Editing a minibinder against a plasmid pRiA4b Orf3-like protein

The target is the plasmid pRiA4b Orf3-like domain-containing protein from Gammaproteobacteria.

Target sequence: MIQILKVKLLSGIHAREDWECTFEVPTDWDLVDLHLSIQKLVDFDNDHLFEFYIGNTELSHERQLFMCDEDSIEDTSIAEILELMKGKKKLFYMFDYGDSWRFQISKSRKKPYAVDPNVEYPVMLTETGTKPEQYPGWDDDWDDD

Starting binder sequence: QRYPYTKRIRRRLRRMLRIVEEIAPRMSEEDKEFLEEKARQVRNGELSFDDFARAVHQVRYSL

Folding the sequences together gives this model.
């Protein structure tokens, strides 16, 4: 089945402007696939560690944590994550423990539908705001070395 | 051309060490010992920067 999700940028060391997008993903994909999907959508280099967590707020001490090097990251599907969110719980994604890029992921109200075998997922449906730069000023720093 | 990897890592390591210094007054002795060992490991090449940054994040988030 295909689910429409939204990913919204919350914070990051270089986050200056709002950014969010909606996209299509198969619900039988795992959290590694979700991570790779978000990296592609935000145009980051997939060059750091990451985690997902479920909690009441982005800063909750009480949270269910899924770290990138633990079995749960590959053993948990998007369908299972969506079930965990039904108690007013929210899903967060943090990439790069040094730069602290943090996103919220939410489910669309639209019902799931059949996978299209001719489509490569994820599929971006909408994009609002400005994509963040992962490494702003990189070219300037190169010349000043 | 991409920014040289070694220069980027050294800059990011300095920033993480400043964060550790800023939170140190609020840390338990156990957390201080934990991060001191992790800092030693990253300086000796025994631990990656990303793993050090994760360790700092975990302690910082618990404060």
């Amino acid at each position: 089945m295909i689910q429409i999700l939204k990913v919204k940028l919350l914070s990051g060391i270089h986050a200056r402007e709002d950014w969010e997008c909606t996209f299509e993903v198969p619900t039988d994909w795992d959290l590694v696939d979700l991570h790779l999907s978000i990296q592609k959508l935000v145009d980051f280099d997939n060059d750091h560690l990451f985690e997902f967590y479920i909690g009441n707020t982005e800063l909750s001490h009480e949270r269910q944590l899924f770290m990138c090097d633990e079995d749960s990251i590959e053993d948990t599907s998007i369908a299972e994550i969506l079930e965990l969110m039904k108690g007013k719980k929210k899903l967060f994604y943090m990439f790069d423990y040094g730069d602290s890029w943090r996103f919220q992921i939410s489910k669309s109200r639209k019902k799931p539908y059949a996978v299209d075998p001719n489509v490569e997922y994820p599929v971006m449906l909408t994009e609002t705001g400005t994509k963040p730069e992962q490494y702003p000023g990189w070219d300037d720093d190169w010349d000043d070395d | 051309q991409r920014y040289p990897y070694t220069k980027r890592i050294r800059r990011r390591l300095r920033r993480m060490l400043r964060i550790v210094e800023e939170i140190a007054p609020r840390m338990s002795e156990e957390d201080k010992e934990f991060l001191e060992e992790k800092a030693r490991q990253v300086r000796n090449g025994e631990l990656s920067f990303d793993d050090f940054a994760r360790a700092v994040h975990q302690v910082r988030y618990s404060l």

Every structure and every effect on binding described here comes from computation, not experiment.

1. How does binding shift, if at all, with Y3W, F49T and R54F in the starting binder? Predicted binding shifts far downward. In the parent, meaning the best design so far, loop residue Y3 makes no lasting target contact. On helix 3, F49 rests on target G98, while R54 lies against target Y97 and forms a salt bridge with target D69. The variant cannot be placed reliably, and no single edit can be blamed.

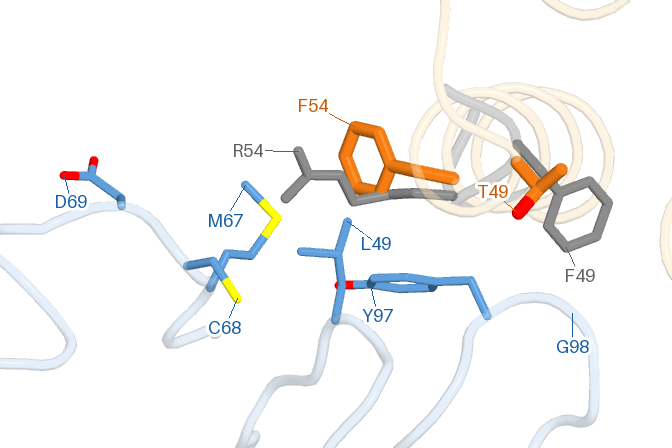
R54F and F49T near target D69, Y97 and G98, with old side chains gray, new ones orange and target residues blue. These views use one predicted model apiece and draw its polar contacts as dashes; some don't hold up in repeat predictions, and the text doesn't count them.

2. What happens to binding if we go with S62R? It is predicted to stay roughly unchanged, so the parent stands. Neither side chain at this helix 3 position holds on to the target, and a new hydrogen bond from binder Y61 to target R63 brings no clear benefit.

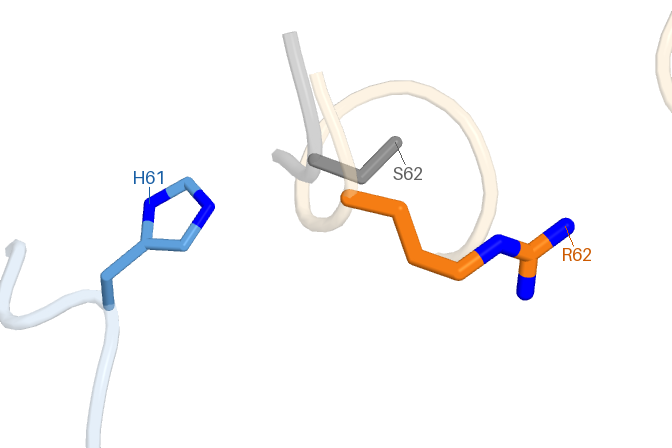
S62R beside target H61.

3. Suppose someone swaps in R8F: is that an upgrade? No, the prediction is more of a wash, and the edit is dropped. On helix 1, arginine's contact with target Y135 gives way to phenylalanine's with target W138. Binder M16 and Y61 gain contacts, while binder R12 loses its hydrogen bond to target H48, so the changes may cancel.

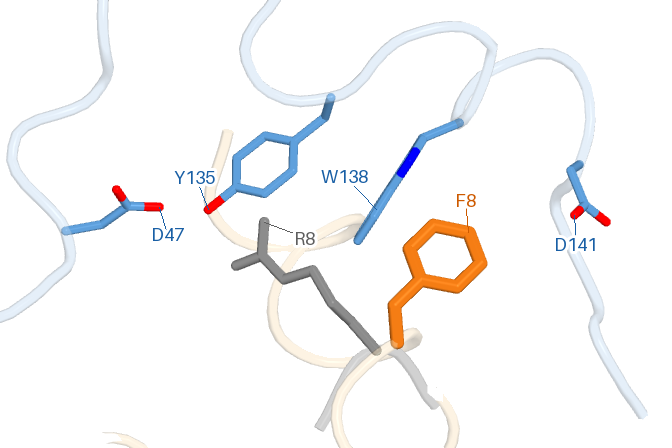
R8F with target Y135 and W138.

4. Do R8L, D50P and A53L reduce affinity? Yes, predicted affinity drops sharply. In the parent, R8 meets target Y135, D50 hydrogen-bonds to target H48 and touches target L49, and A53 sits against target Y97. The variant has no dependable bound arrangement. Proline may disturb helix 3, or leucine may crowd alanine's place, but this round cannot separate the causes.

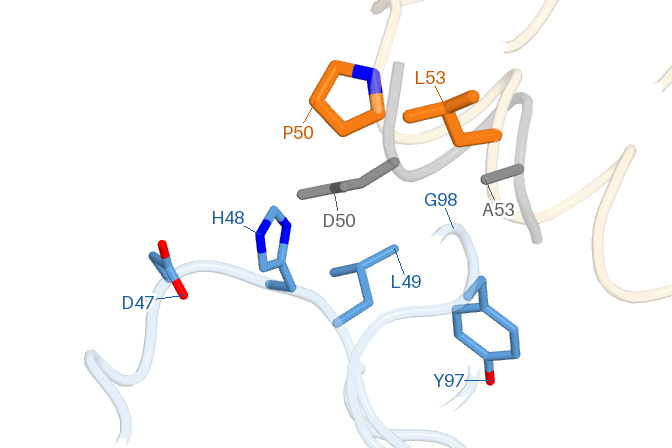
D50P and A53L overlaid on the parent's pose, with target H48, L49 and Y97.

5. How does predicted affinity change with D51L? It rises, and this variant becomes the parent. The aspartate on helix 3 only grazes target L49, whereas leucine settles against it, and binder R54 gains contact with target L49 and M67. A nonpolar side chain probably suits this hydrophobic patch better than a charged one.

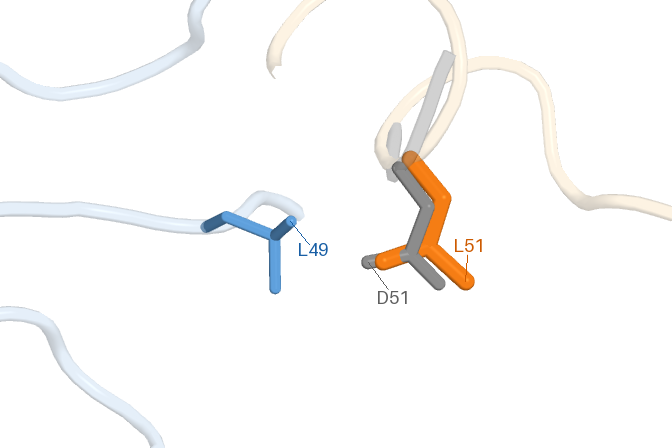
D51L beside target L49.

6. Which way, if any, does binding shift with E22A, E33R and R54Q? It shifts downward in the prediction. Binder positions 22 (helix 1) and 33 (helix 2) have no stable target contact before or after. Glutamine at 54 still meets target M67 and Y97 but gives up target L49 and the salt bridge to target D69, a plausible source of the decline.

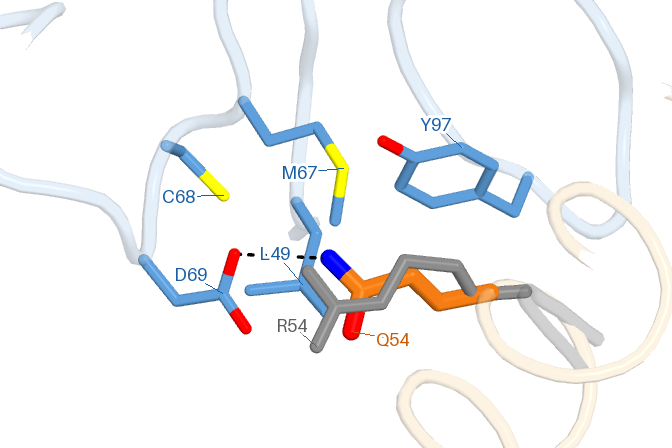
R54Q among target L49, M67, D69 and Y97.

7. What happens if we combine E22A and E33R with R60Y? Nothing really; modelled binding is about the same, and the parent stays. Binder positions 22 and 33 remain uninvolved, and tyrosine on helix 3 only brushes target H61, where arginine had no regular partner. This points toward R54Q as the liability in round 6.

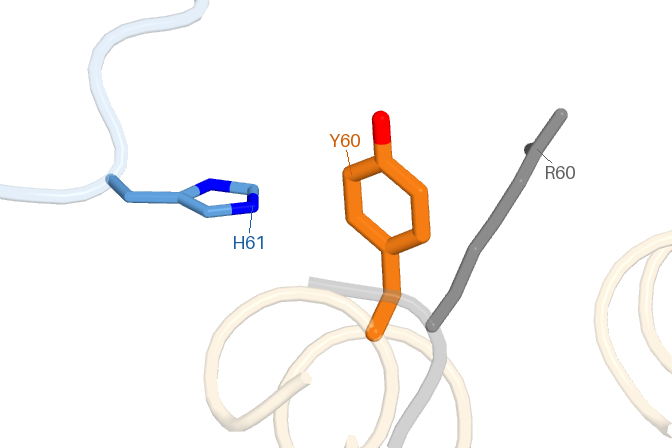
R60Y beside target H61.

8. Would swapping in K32L be an upgrade? Yes, a predicted upgrade, and it joins D51L in the parent. Neither lysine nor leucine at this helix 2 position keeps contact with the target, so the contacts do not explain the gain.

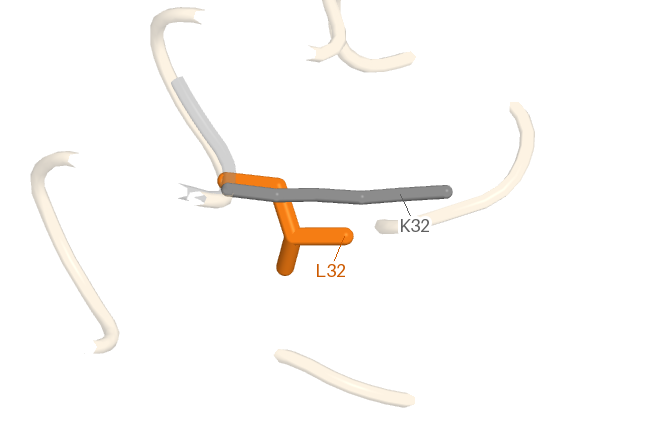
K32L, with no target residue near enough to draw.

9. Does R12N reduce the binder's affinity? Yes, computed affinity decreases greatly. On helix 1, R12 forms salt bridges with target D96 and D99; the shorter, neutral asparagine touches target G98 and hydrogen-bonds to D99. The binder shifts, and its R8 takes over both acids, but its R15 loses the bridge to D99 and its F49 leaves G98. A long, positive side chain at 12 seems to keep the binder aligned.

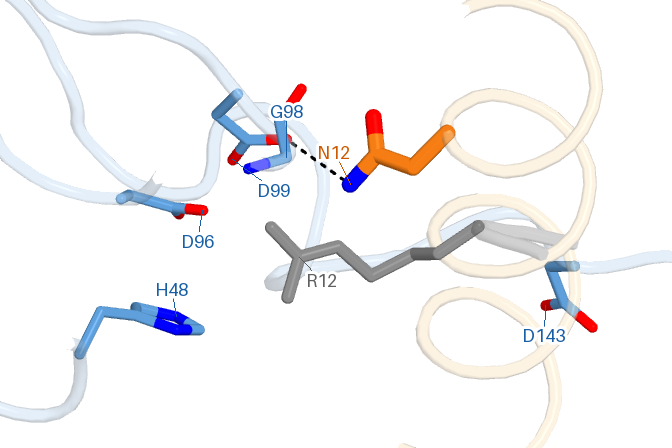
R12N with target D96, G98 and D99.

10. What change in predicted affinity follows from R11H, E22A and A55S? It holds steady, and the parent is retained. Histidine at 11 on helix 1 leans on target W142 as arginine does, while binder positions 22 and 55 stay out of regular contact. Binder R15 gains a hydrogen bond to the target G98 backbone, without evident benefit.

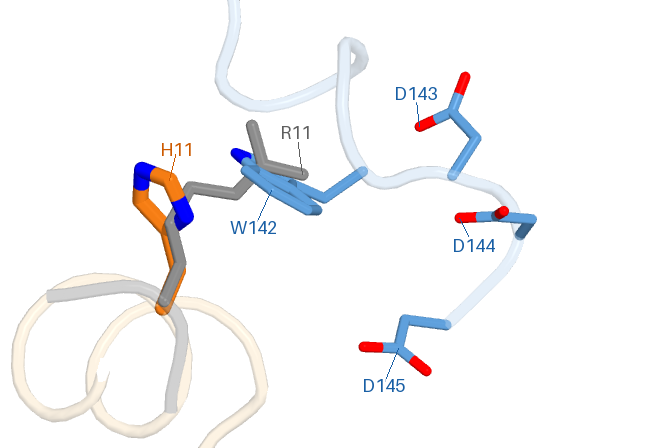
R11H near target W142 and D143.

11. How does binding shift, if at all, with R54S? Modelled binding shifts steeply downward. Serine still touches target Y97 but loses target L49 and the salt bridge to target D69. This lone edit shows that the arginine matters, probably through both reach and charge.

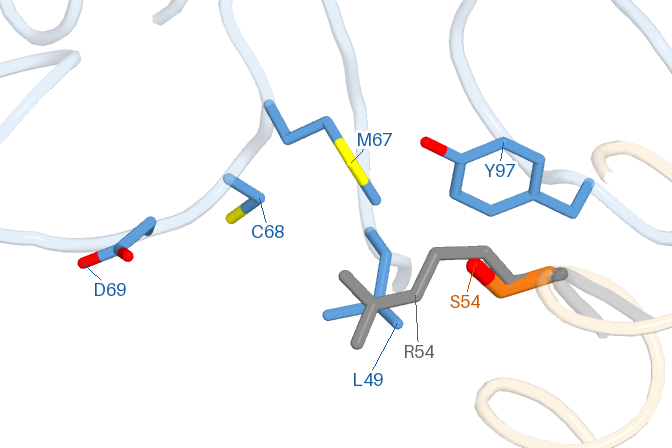
R54S with target L49, D69 and Y97.

12. What happens to binding with R54D? It is predicted to get much weaker, and no trustworthy placement emerges. Aspartate is short and would bring a negative charge toward target D69, so repulsion may replace the parent's salt bridge.

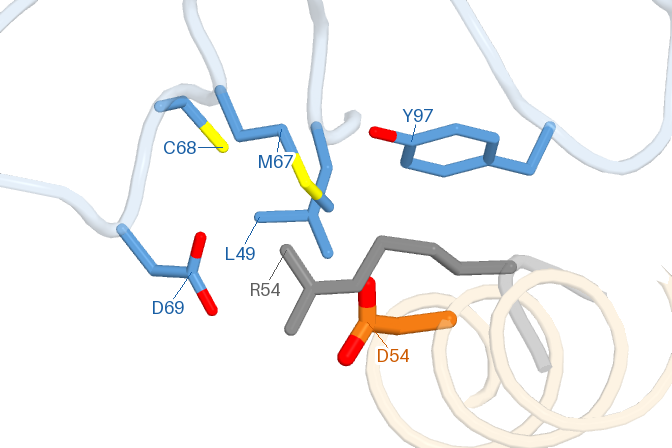
R54D with target L49, M67, D69 and Y97.

13. Suppose R11H, M16Q and Y61M go in together: is that an upgrade? Yes, a computed upgrade, and all three enter the parent. Yet each edited position loosens its contacts. Binder H11 leaves target W142, and Q16 on helix 1 only skims target Y97 and G98, where methionine rested on G98. On helix 3, M61 gives up the hydrogen bonds Y61 made to target S60, H61 and R63. Elsewhere, binder R15 gains a hydrogen bond to the target G98 backbone and binder H57 meets target M94. Better seating there may explain the gain, but no one edit can take the credit.

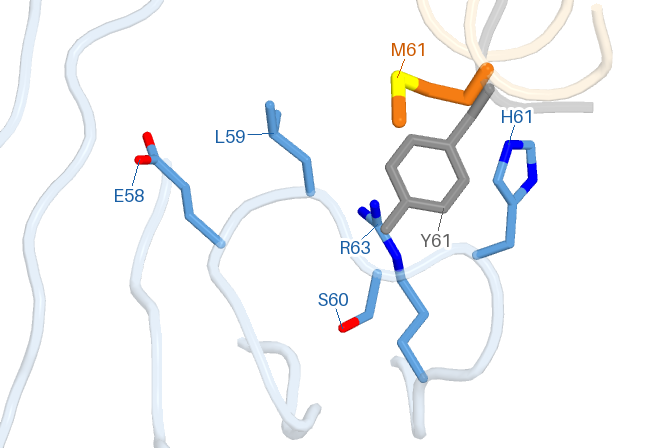
Y61M near target S60, H61 and R63.

14. Does R8Y reduce affinity for the target? Yes, predicted affinity decreases. Tyrosine keeps arginine's contact with target Y135 and adds target W142, while binder P4 reaches target W138. These added contacts leave the decline unexplained.

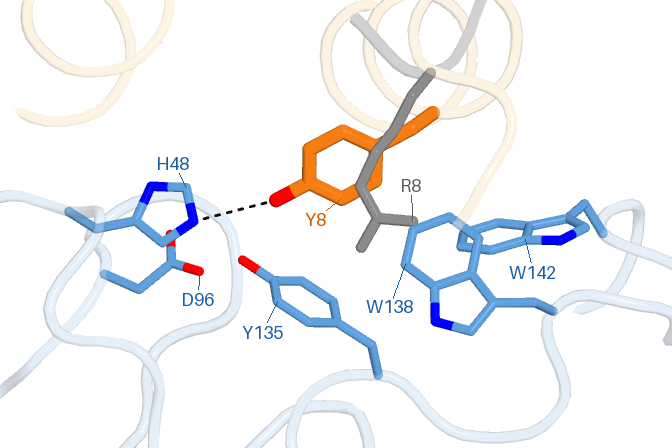
R8Y among target Y135, W138 and W142.

15. How does predicted affinity respond to R60K? It holds steady, so the parent keeps R60. The edit preserves the positive charge, and neither side chain consistently engages the target.

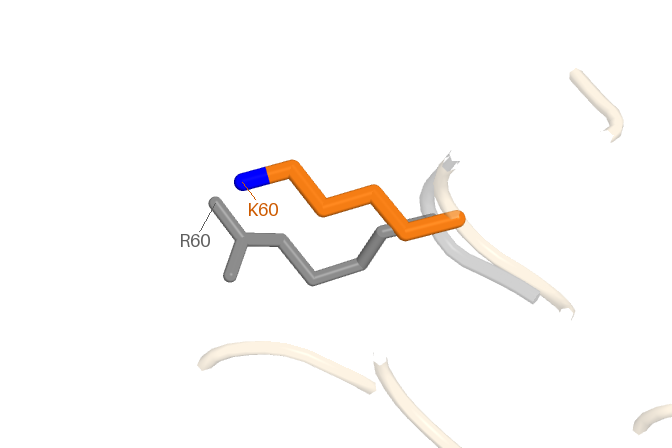
R60K, with no target residue within drawing range.

16. Which way, if any, does binding shift with H11R, R54Q and M61Y? It is predicted to shift far downward. The restored binder R11 grazes target D141, and the restored Y61 lies against target R63 and hydrogen-bonds to target R102. Binder Q54 keeps its packing on target L49, M67 and Y97 but lacks the bridge to target D69, again suggesting that charge matters. Binder R15 also loses its bridge to target D99, and binder H57 leaves target M94, so the damage may be shared.

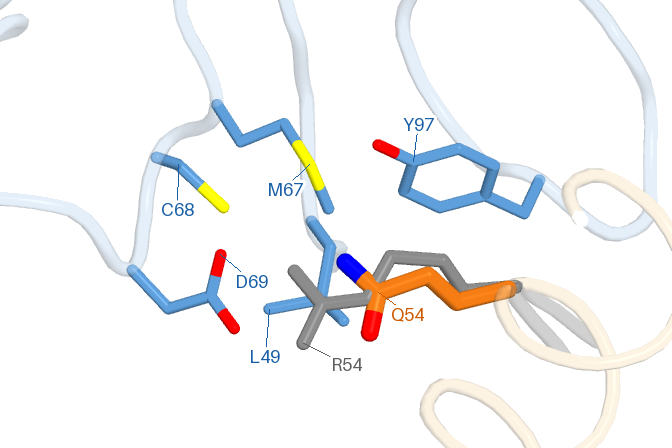
R54Q beside target L49, M67, D69 and Y97.

17. What happens if we go with R40E? Computed binding is roughly unchanged, and the edit is not kept. This charge reversal on helix 2 involves no persistent target contact. Binder R54 slips off target L49 at no apparent cost.

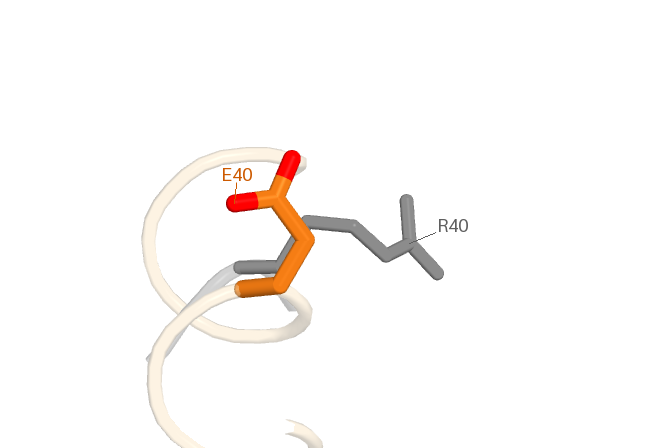
R40E, with no target residue close enough to show.

18. Would K7I, R15K and A53D be an upgrade? No, a large predicted downgrade. On helix 1, position 7 loses a faint contact with target D143, and lysine at 15 pairs with target D141, abandoning arginine's contacts with target I13, G98 and D99. Binder D53 still meets target Y97 but puts a negative charge near target D96, and binder F49 and R54 both lose packing. Lost anchoring and repulsion could each contribute.

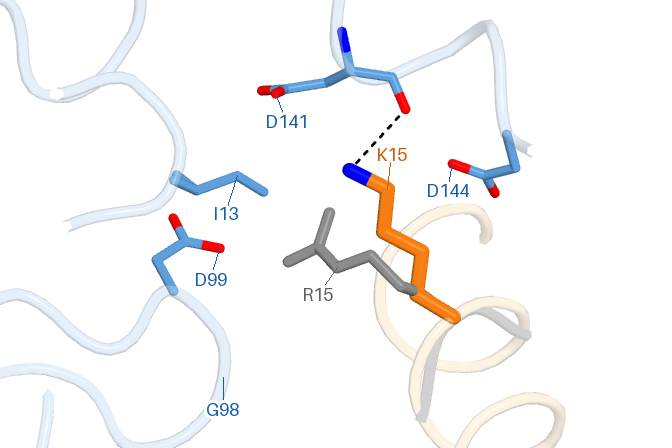
R15K with target I13, G98, D99 and D141.

The best design overall comes from round 13 and carries R11H, M16Q, K32L, D51L and Y61M. It is predicted to bind far better than the starting binder, with a confidently modelled interface.

Final binder sequence: QRYPYTKRIRHRLRRQLRIVEEIAPRMSEEDLEFLEEKARQVRNGELSFDLFARAVHQVRMSL

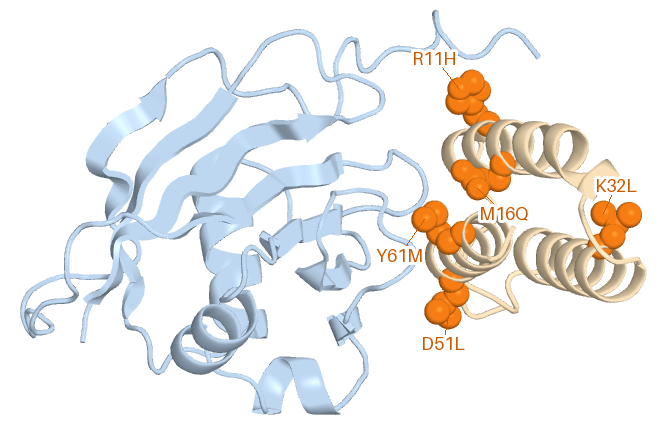
The whole final complex, with the target pale blue, the binder pale orange and side chains that differ from the start as orange spheres.

For this target, the predictions favor arginines facing its acidic loops: binder R12 for target D96 and D99, R15 for target D99 and the G98 backbone, and R54 for target D69. Single edits support this at 12 and 54, whereas 15 changes only in combination. They also favor a nonpolar leucine at binder 51 against target L49 and, for reasons the contacts do not reveal, leucine at 32.

The remaining modelled interface places binder R8 on target Y135, F49 on target G98, D50 on target H48 and L49, the small A53 on target Y97, and H57 on target M94 and Y97. The predictions argue against shorter neutral side chains at binder 12 or 54, an acid at 54 and tyrosine at 8. Less certainly, they disfavor proline at 50 and bulk or negative charge at 53.